Editing a Nanobody Against a PAD1/JAB1 Protease

A tyrosine stands on a helix of our target, a PAD1/JAB1 superfamily metal-dependent protease from Nitrososphaerota, amid hydrophobic side chains with acidic residues nearby.

Target sequence: MNILVLGGNTRELLSSHAAASEPHESCALLFGDEQEDRTVVREVYPARNADESPVSFSISPEELIRGYVKAGEMGLDVVGIFHSHPSSEAAPSGKDRQYMITNPVPWLIYSGIDGSFRAYILDGDIAEIRVC

Starting nanobody: QVQLVESGGGLVQAGGSLRLSCAASGILLRQATSAWYRQDPGKQRALVARITRRGSTDYDDSVKGRFTISRDNAKNTVHLQMNSLKPEDTAVYYCNAKLPFVEDPYWGQGTQVTVSS

Computed backbone of the complex, before any changes:
Amino acid sequence: MNILVLGGNTRELLSSHAAASEPHESCALLFGDEQEDRTVVREVYPARNADESPVSFSISPEELIRGYVKAGEMGLDVVGIFHSHPSSEAAPSGKDRQYMITNPVPWLIYSGIDGSFRAYILDGDIAEIRVC
Amino acid sequence: QVQLVESGGGLVQAGGSLRLSCAASGILLRQATSAWYRQDPGKQRALVARITRRGSTDYDDSVKGRFTISRDNAKNTVHLQMNSLKPEDTAVYYCNAKLPFVEDPYWGQGTQVTVSS
Repeated sequence: MNILVLGGNTRELLSSHAAASEPHESCALLFGDEQEDRTVVREVYPARNADESPVSFSISPEELIRGYVKAGEMGLDVVGIFHSHPSSEAAPSGKDRQYMITNPVPWLIYSGIDGSFRAYILDGDIAEIRVC
Repeated sequence: QVQLVESGGGLVQAGGSLRLSCAASGILLRQATSAWYRQDPGKQRALVARITRRGSTDYDDSVKGRFTISRDNAKNTVHLQMNSLKPEDTAVYYCNAKLPFVEDPYWGQGTQVTVSS
């Protein structure tokens, strides 16, 4: 079983980032540590949504690499990815599901409708995991 | 900028051994899935061996028991130990690394392995 632990002020940082990006989807890398039965998020790396879209997101390859370098400098790993849905529930879209197939790390989604955070992983099928 | 540089290829007699090395700069291989691919003239690159972030390995059936992939996180290198080499192992070998969320993998320039009978 995997649990995603959001340390410190992670929720506040991400919800603020999402609000500032509206009407577009916001995105970020999640830095932290992977443990046997949980993933602990310790830092948020806000990223620019290169799609500039309310229904999709992408992070440029250059920015992704900068994120990986930054995580390494902090002694952390890139342990997950975040994006927001300004106008829909915190559940993976068809595009999200395609991206998840090749990226078996926790996905944290925030809904601008109800303020919820939900997390998912690909383990055969997409499965919701607990957010603490 | 990300760079993968292979070394260790060359000419060896059948039954011999080679150790391929791939040194990475610009990324940490501890965060990547790394692999060795081979390419025969006029063909697409084919997976030979793969090692995941957690260290799980996977091999093409033709090399199981003869080849071993490994990663040295401290040196930021991935290796392919090639034992009991056969002439059919002759190919250009490429190092490959895939980071989560980065759409395309990174490739090295390739290193020639030639196994003579």

That tyrosine is Tyr68, with each chain numbered sequentially rather than by an antibody scheme. All structures and binding effects here are computed, not measured. Each step edits the template, the best nanobody so far.

Q: Does the R53Y, F101Y variant bind more tightly than the starting template?

A: No, it is predicted to bind less tightly. In the template, Arg53 of CDR2 hydrogen-bonds to the target's Val78 backbone, while Phe101 of CDR3 nestles among target residues including Leu64, Ile81 and Val105. The variant has no reliable placement, so its contacts cannot explain the loss.

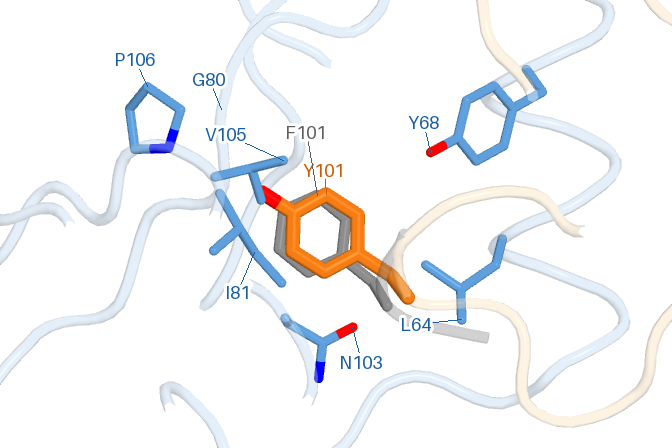
F101Y near target Leu64, Ile81 and Val105, with the old side chain gray, the new orange and target residues blue. Each close-up shows one of several predicted models, with close polar atoms joined by dashes; some don't hold up in repeat predictions, and the text doesn't count them.

Q: The V102F variant is a better binder. Agree or disagree?

A: Disagree; it is modelled as about equal, and the template stays. In CDR3, valine touches target Leu64, while phenylalanine also reaches Pro61, Ile65 and Tyr68. The binder's Phe101 and Tyr106 lose some packing, perhaps offsetting that gain.

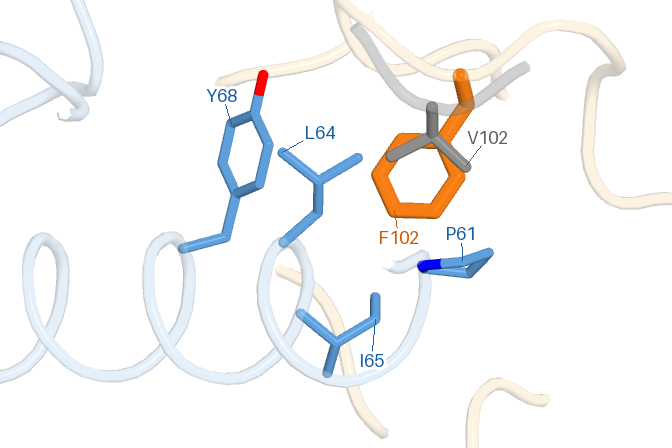
V102F beside target Pro61, Leu64, Ile65 and Tyr68.

Q: What's the likely effect of R53Y with L99A?

A: A large predicted loss in binding. Alanine probably cannot cover target Tyr68 as CDR3's Leu99 does, but the binder's Arg53 changes too, and the new arrangement is uncertain.

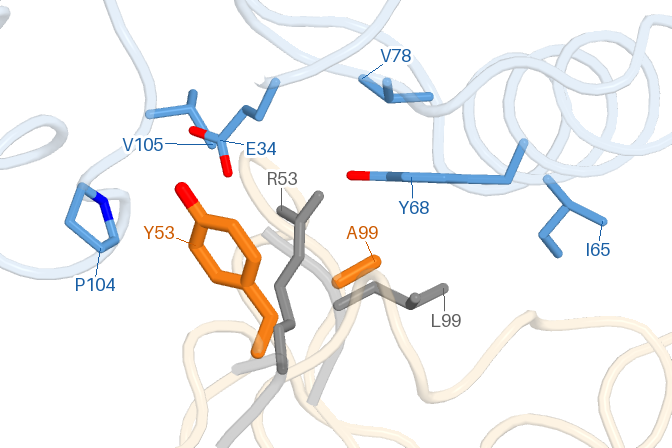
R53Y and L99A with target Glu34, Tyr68 and Val78.

Q: Does F101T enhance binding?

A: No, it sharply reduces predicted binding. No dependable structure emerges, but small, polar threonine presumably cannot fill the hydrophobic pocket that the phenyl ring occupies.

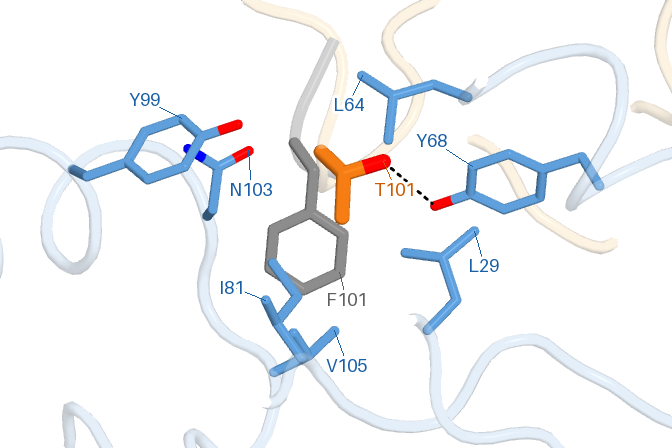
F101T among target Leu29, Leu64, Ile81 and Val105.

Q: Does L99M make this a weaker binder?

A: Yes, it is predicted to be weaker. Leucine rests against target Tyr68, whereas the methionine variant cannot be placed with confidence. A flexible, unbranched chain may support that ring less well.

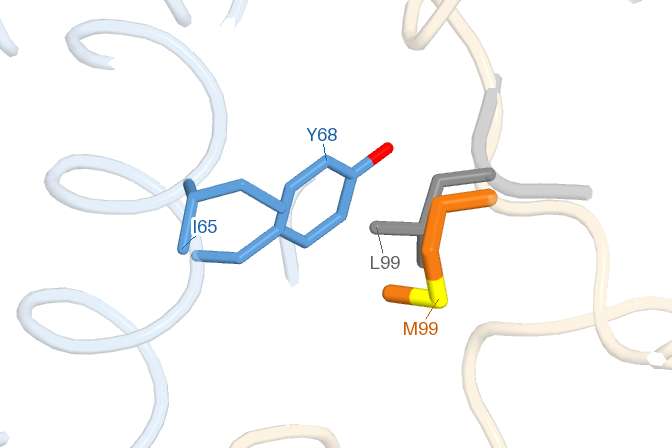
L99M beside target Ile65 and Tyr68.

Q: How do G26S and F101S together affect affinity?

A: Computed affinity decreases. Gly26 of CDR1 only grazes target Val69, so losing the binder's Phe101 ring is the likelier cause, as with threonine. The new contacts are unresolved.

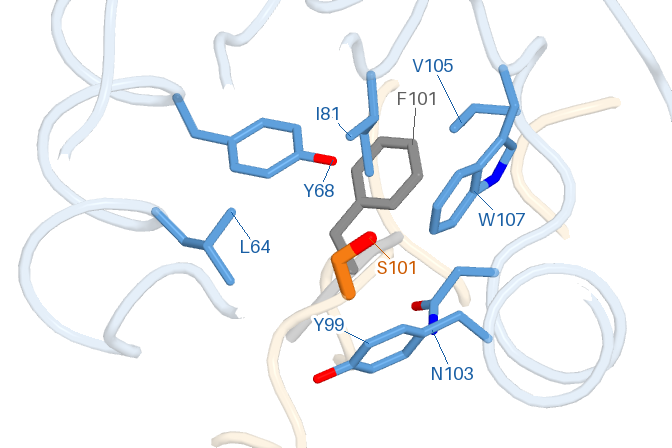
F101S among target Leu64, Ile81, Val105 and Trp107.

Q: Does the P100L variant bind more tightly than the template?

A: Yes, it is predicted to bind far more tightly, and it becomes the template. Leucine keeps this CDR3 position's backbone hydrogen bond to target Tyr68 and adds packing against Val105. Next door, the binder's Phe101 now reaches target Leu29 and Val78, though it leaves target Tyr99, and the binder's Arg53 loses its bond to Val78. Added hydrophobic surface and release from proline's rigidity may both help seat the loop.

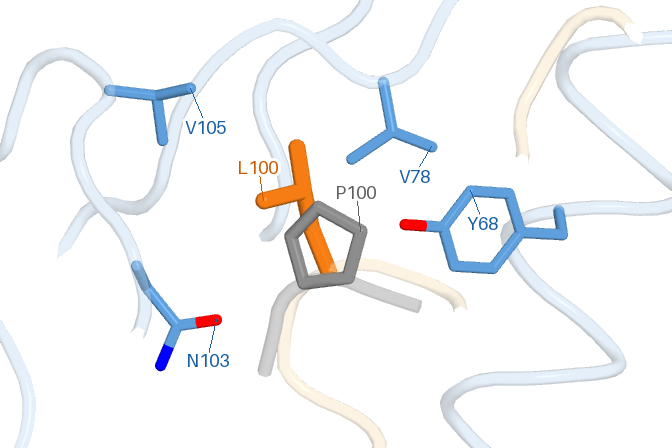
P100L with target Tyr68, Val78, Asn103 and Val105.

Q: T33P improves on this template. Agree or disagree?

A: Disagree; modelled binding is far worse. Neither residue at this CDR1 position makes a lasting target contact, so the effect seems indirect. Proline may distort the backbone, and the binder's Phe101 does lose touch with target Val78.

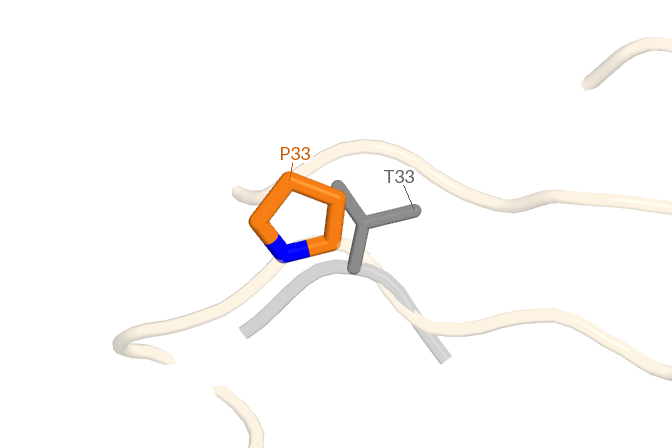
T33P, with no target residue close enough to draw.

Q: What should we expect from R53F with L100V?

A: A large predicted loss. The template's Arg53 now forms a salt bridge with target Glu34, while uncharged phenylalanine merely brushes Val105. The binder's Val100 keeps leucine's contacts and adds target Asn103. That points toward the missing charge, although neither edit is tested alone.

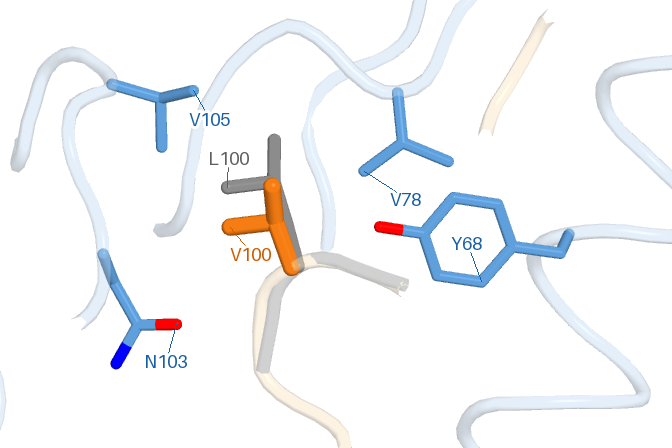
L100V with target Tyr68, Val78, Asn103 and Val105.

Q: Does V102L enhance binding?

A: No, computed binding is essentially unaltered, so valine stays. Leucine extends the contact from target Leu64 to Pro61 and Ile65, but touching more residues again brings no clear benefit.

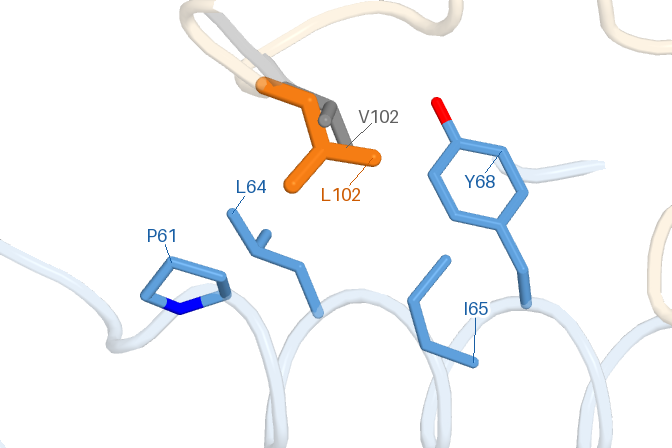
V102L beside target Pro61, Leu64, Ile65 and Tyr68.

Q: Do L99Y and V102F make this a weaker binder?

A: No, a stronger one by prediction, and both enter the template. The binder's Tyr99 takes over leucine's place against target Tyr68, and Phe102 reaches beyond Leu64 to Pro61, Ile65 and Tyr68. The binder's Ile27 also meets Tyr68, so enclosing that ring may explain the gain. V102F alone is neutral on the starting template, suggesting a role for the new tyrosine or the combination.

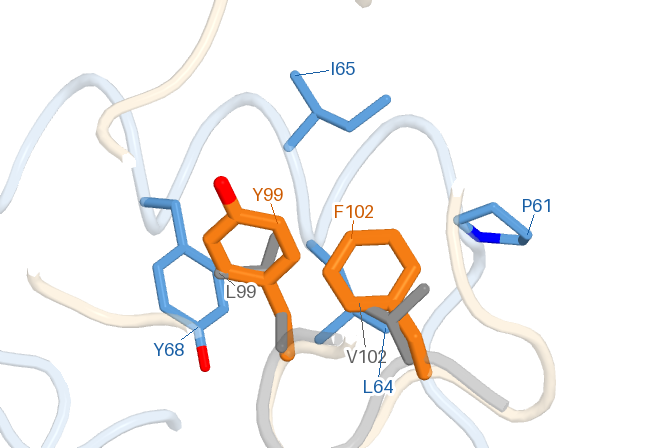
L99Y and V102F with target Pro61, Leu64, Ile65 and Tyr68.

Q: What do L100Y and F101Y do to affinity?

A: Predicted affinity falls steeply. The template's Leu100 lies against target Asn103 and Val105, with Phe101 filling the adjacent pocket. Two larger, more polar side chains may not fit, but there is no trustworthy pose to confirm it.

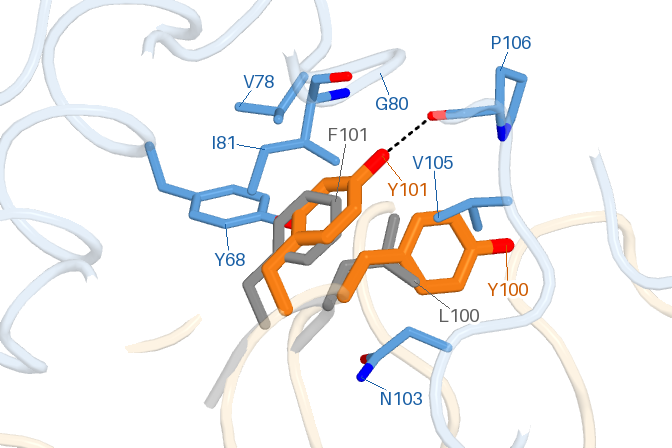
L100Y and F101Y near target Tyr68, Ile81, Asn103 and Val105.

Q: Does the L100H, F101L variant bind more tightly?

A: No, far less tightly in the calculation, and its position is uncertain. Histidine brings polarity to target Val105, while leucine offers the pocket less bulk than phenylalanine. Either could be responsible.

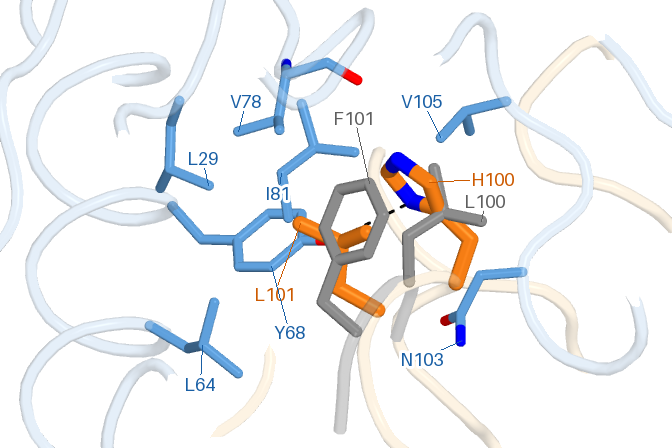
L100H and F101L near target Leu64, Tyr68, Ile81 and Val105.

Q: G26S with Q31H makes a better binder. Agree or disagree?

A: Agree, it is predicted to bind better, and both CDR1 edits join the template. Ser26, like glycine, only skims the target. His31 retains glutamine's packing against target Tyr68 and Asp77, adds Ala71, and hydrogen-bonds to the backbone of Leu76 instead of Val78. A snugly fitting ring is a plausible cause, though the pair shares the credit.

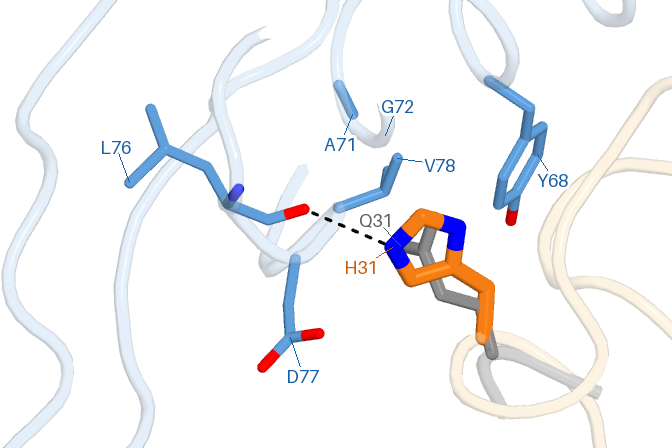
Q31H among target Tyr68, Ala71, Leu76 and Asp77.

Q: What's the likely effect of S26W with Y99A?

A: A large loss in modelled binding. Tryptophan gains packing against target Ile65 and Val69, but alanine scarcely reaches Tyr68. The binder's Ile27 also leaves Tyr68, and its His31 loses target Ala71 and Leu76. Uncovering the tyrosine, displacing CDR1, or both may be to blame.

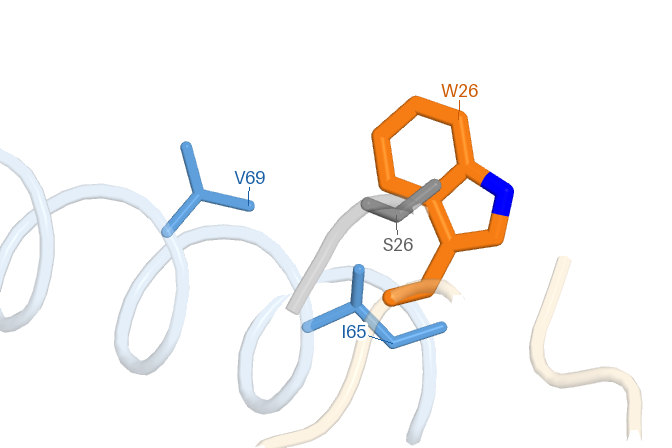
S26W beside target Ile65 and Val69.

Q: Does L28I with F101Y enhance binding?

A: No, it greatly reduces predicted binding. Either residue at CDR1 position 28 just grazes target Gly72. The binder's Tyr101 keeps most pocket contacts, trades target Val78 for Trp107, and hydrogen-bonds to the Ile81 backbone. The contacts do not readily explain the loss; burying a hydroxyl may cost more than that bond repays.

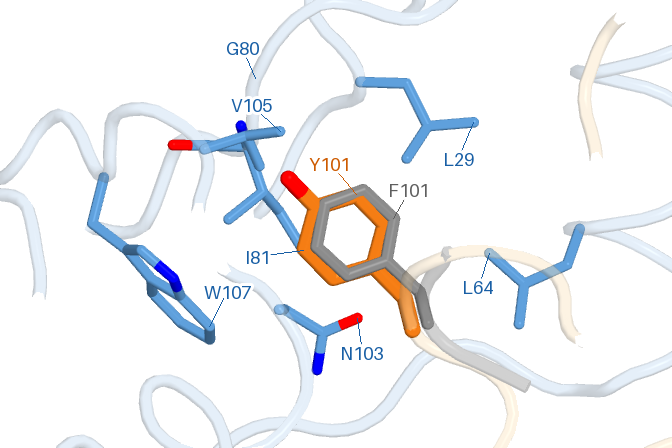
F101Y among target Leu29, Leu64, Ile81 and Trp107.

Q: Do R54Y and K98H make this a weaker binder?

A: No, predicted binding is about unchanged, and the template stays. In CDR2, Tyr54 replaces arginine's salt bridge to target Glu34 with a hydrogen bond and packing, apparently a fair exchange. CDR3 position 98 makes no consistent contact either way.

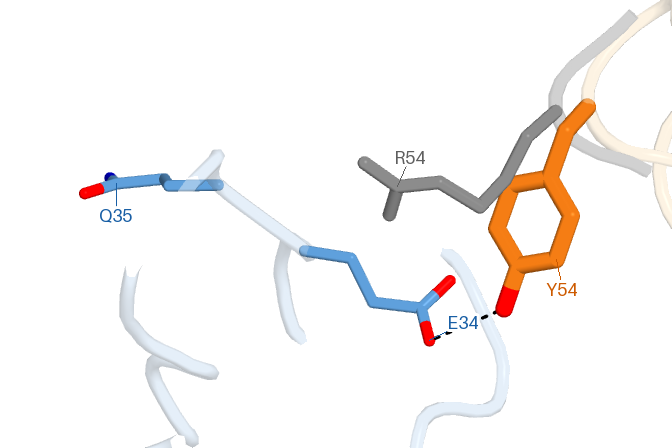
R54Y beside target Glu34 and Gln35.

The best design carries G26S, Q31H, L99Y, P100L and V102F, and is predicted to bind far better than the start.

Final sequence: QVQLVESGGGLVQAGGSLRLSCAASSILLRHATSAWYRQDPGKQRALVARITRRGSTDYDDSVKGRFTISRDNAKNTVHLQMNSLKPEDTAVYYCNAKYLFFEDPYWGQGTQVTVSS

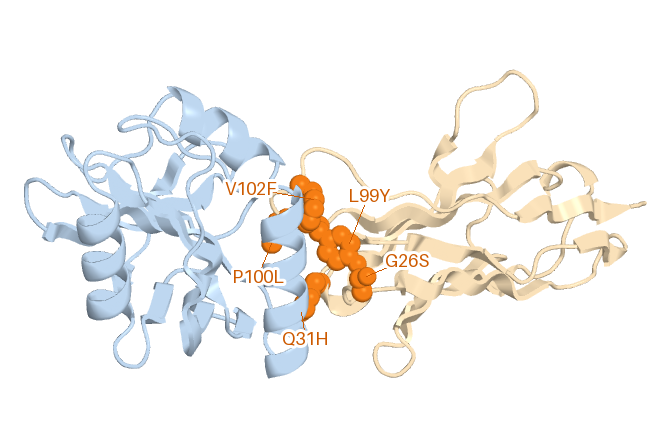
The final complex, with the target pale blue, the binder pale orange and side chains that differ from the start as orange spheres.

What does this target want? The predictions favor a hydrophobic CDR3: phenylalanine at 101 in the pocket lined by target Leu29, Leu64, Val78 and Ile81, leucine at 100 against target Val105, and aromatic rings at 99 and 102 together around target Tyr68. At the rim, they favor the binder's His31 near target Ala71 and Leu76, and retain salt bridges from its Arg30 to target Asp77 and from its Arg53 and Arg54 to target Glu34, with tyrosine apparently tolerated at 54.

They disfavor proline at binder position 33, methionine at 99 and threonine at 101. Paired edits also caution against alanine at 99, aromatic replacements for Arg53, and the other substitutes tried for Leu100 and Phe101, even those that add a contact.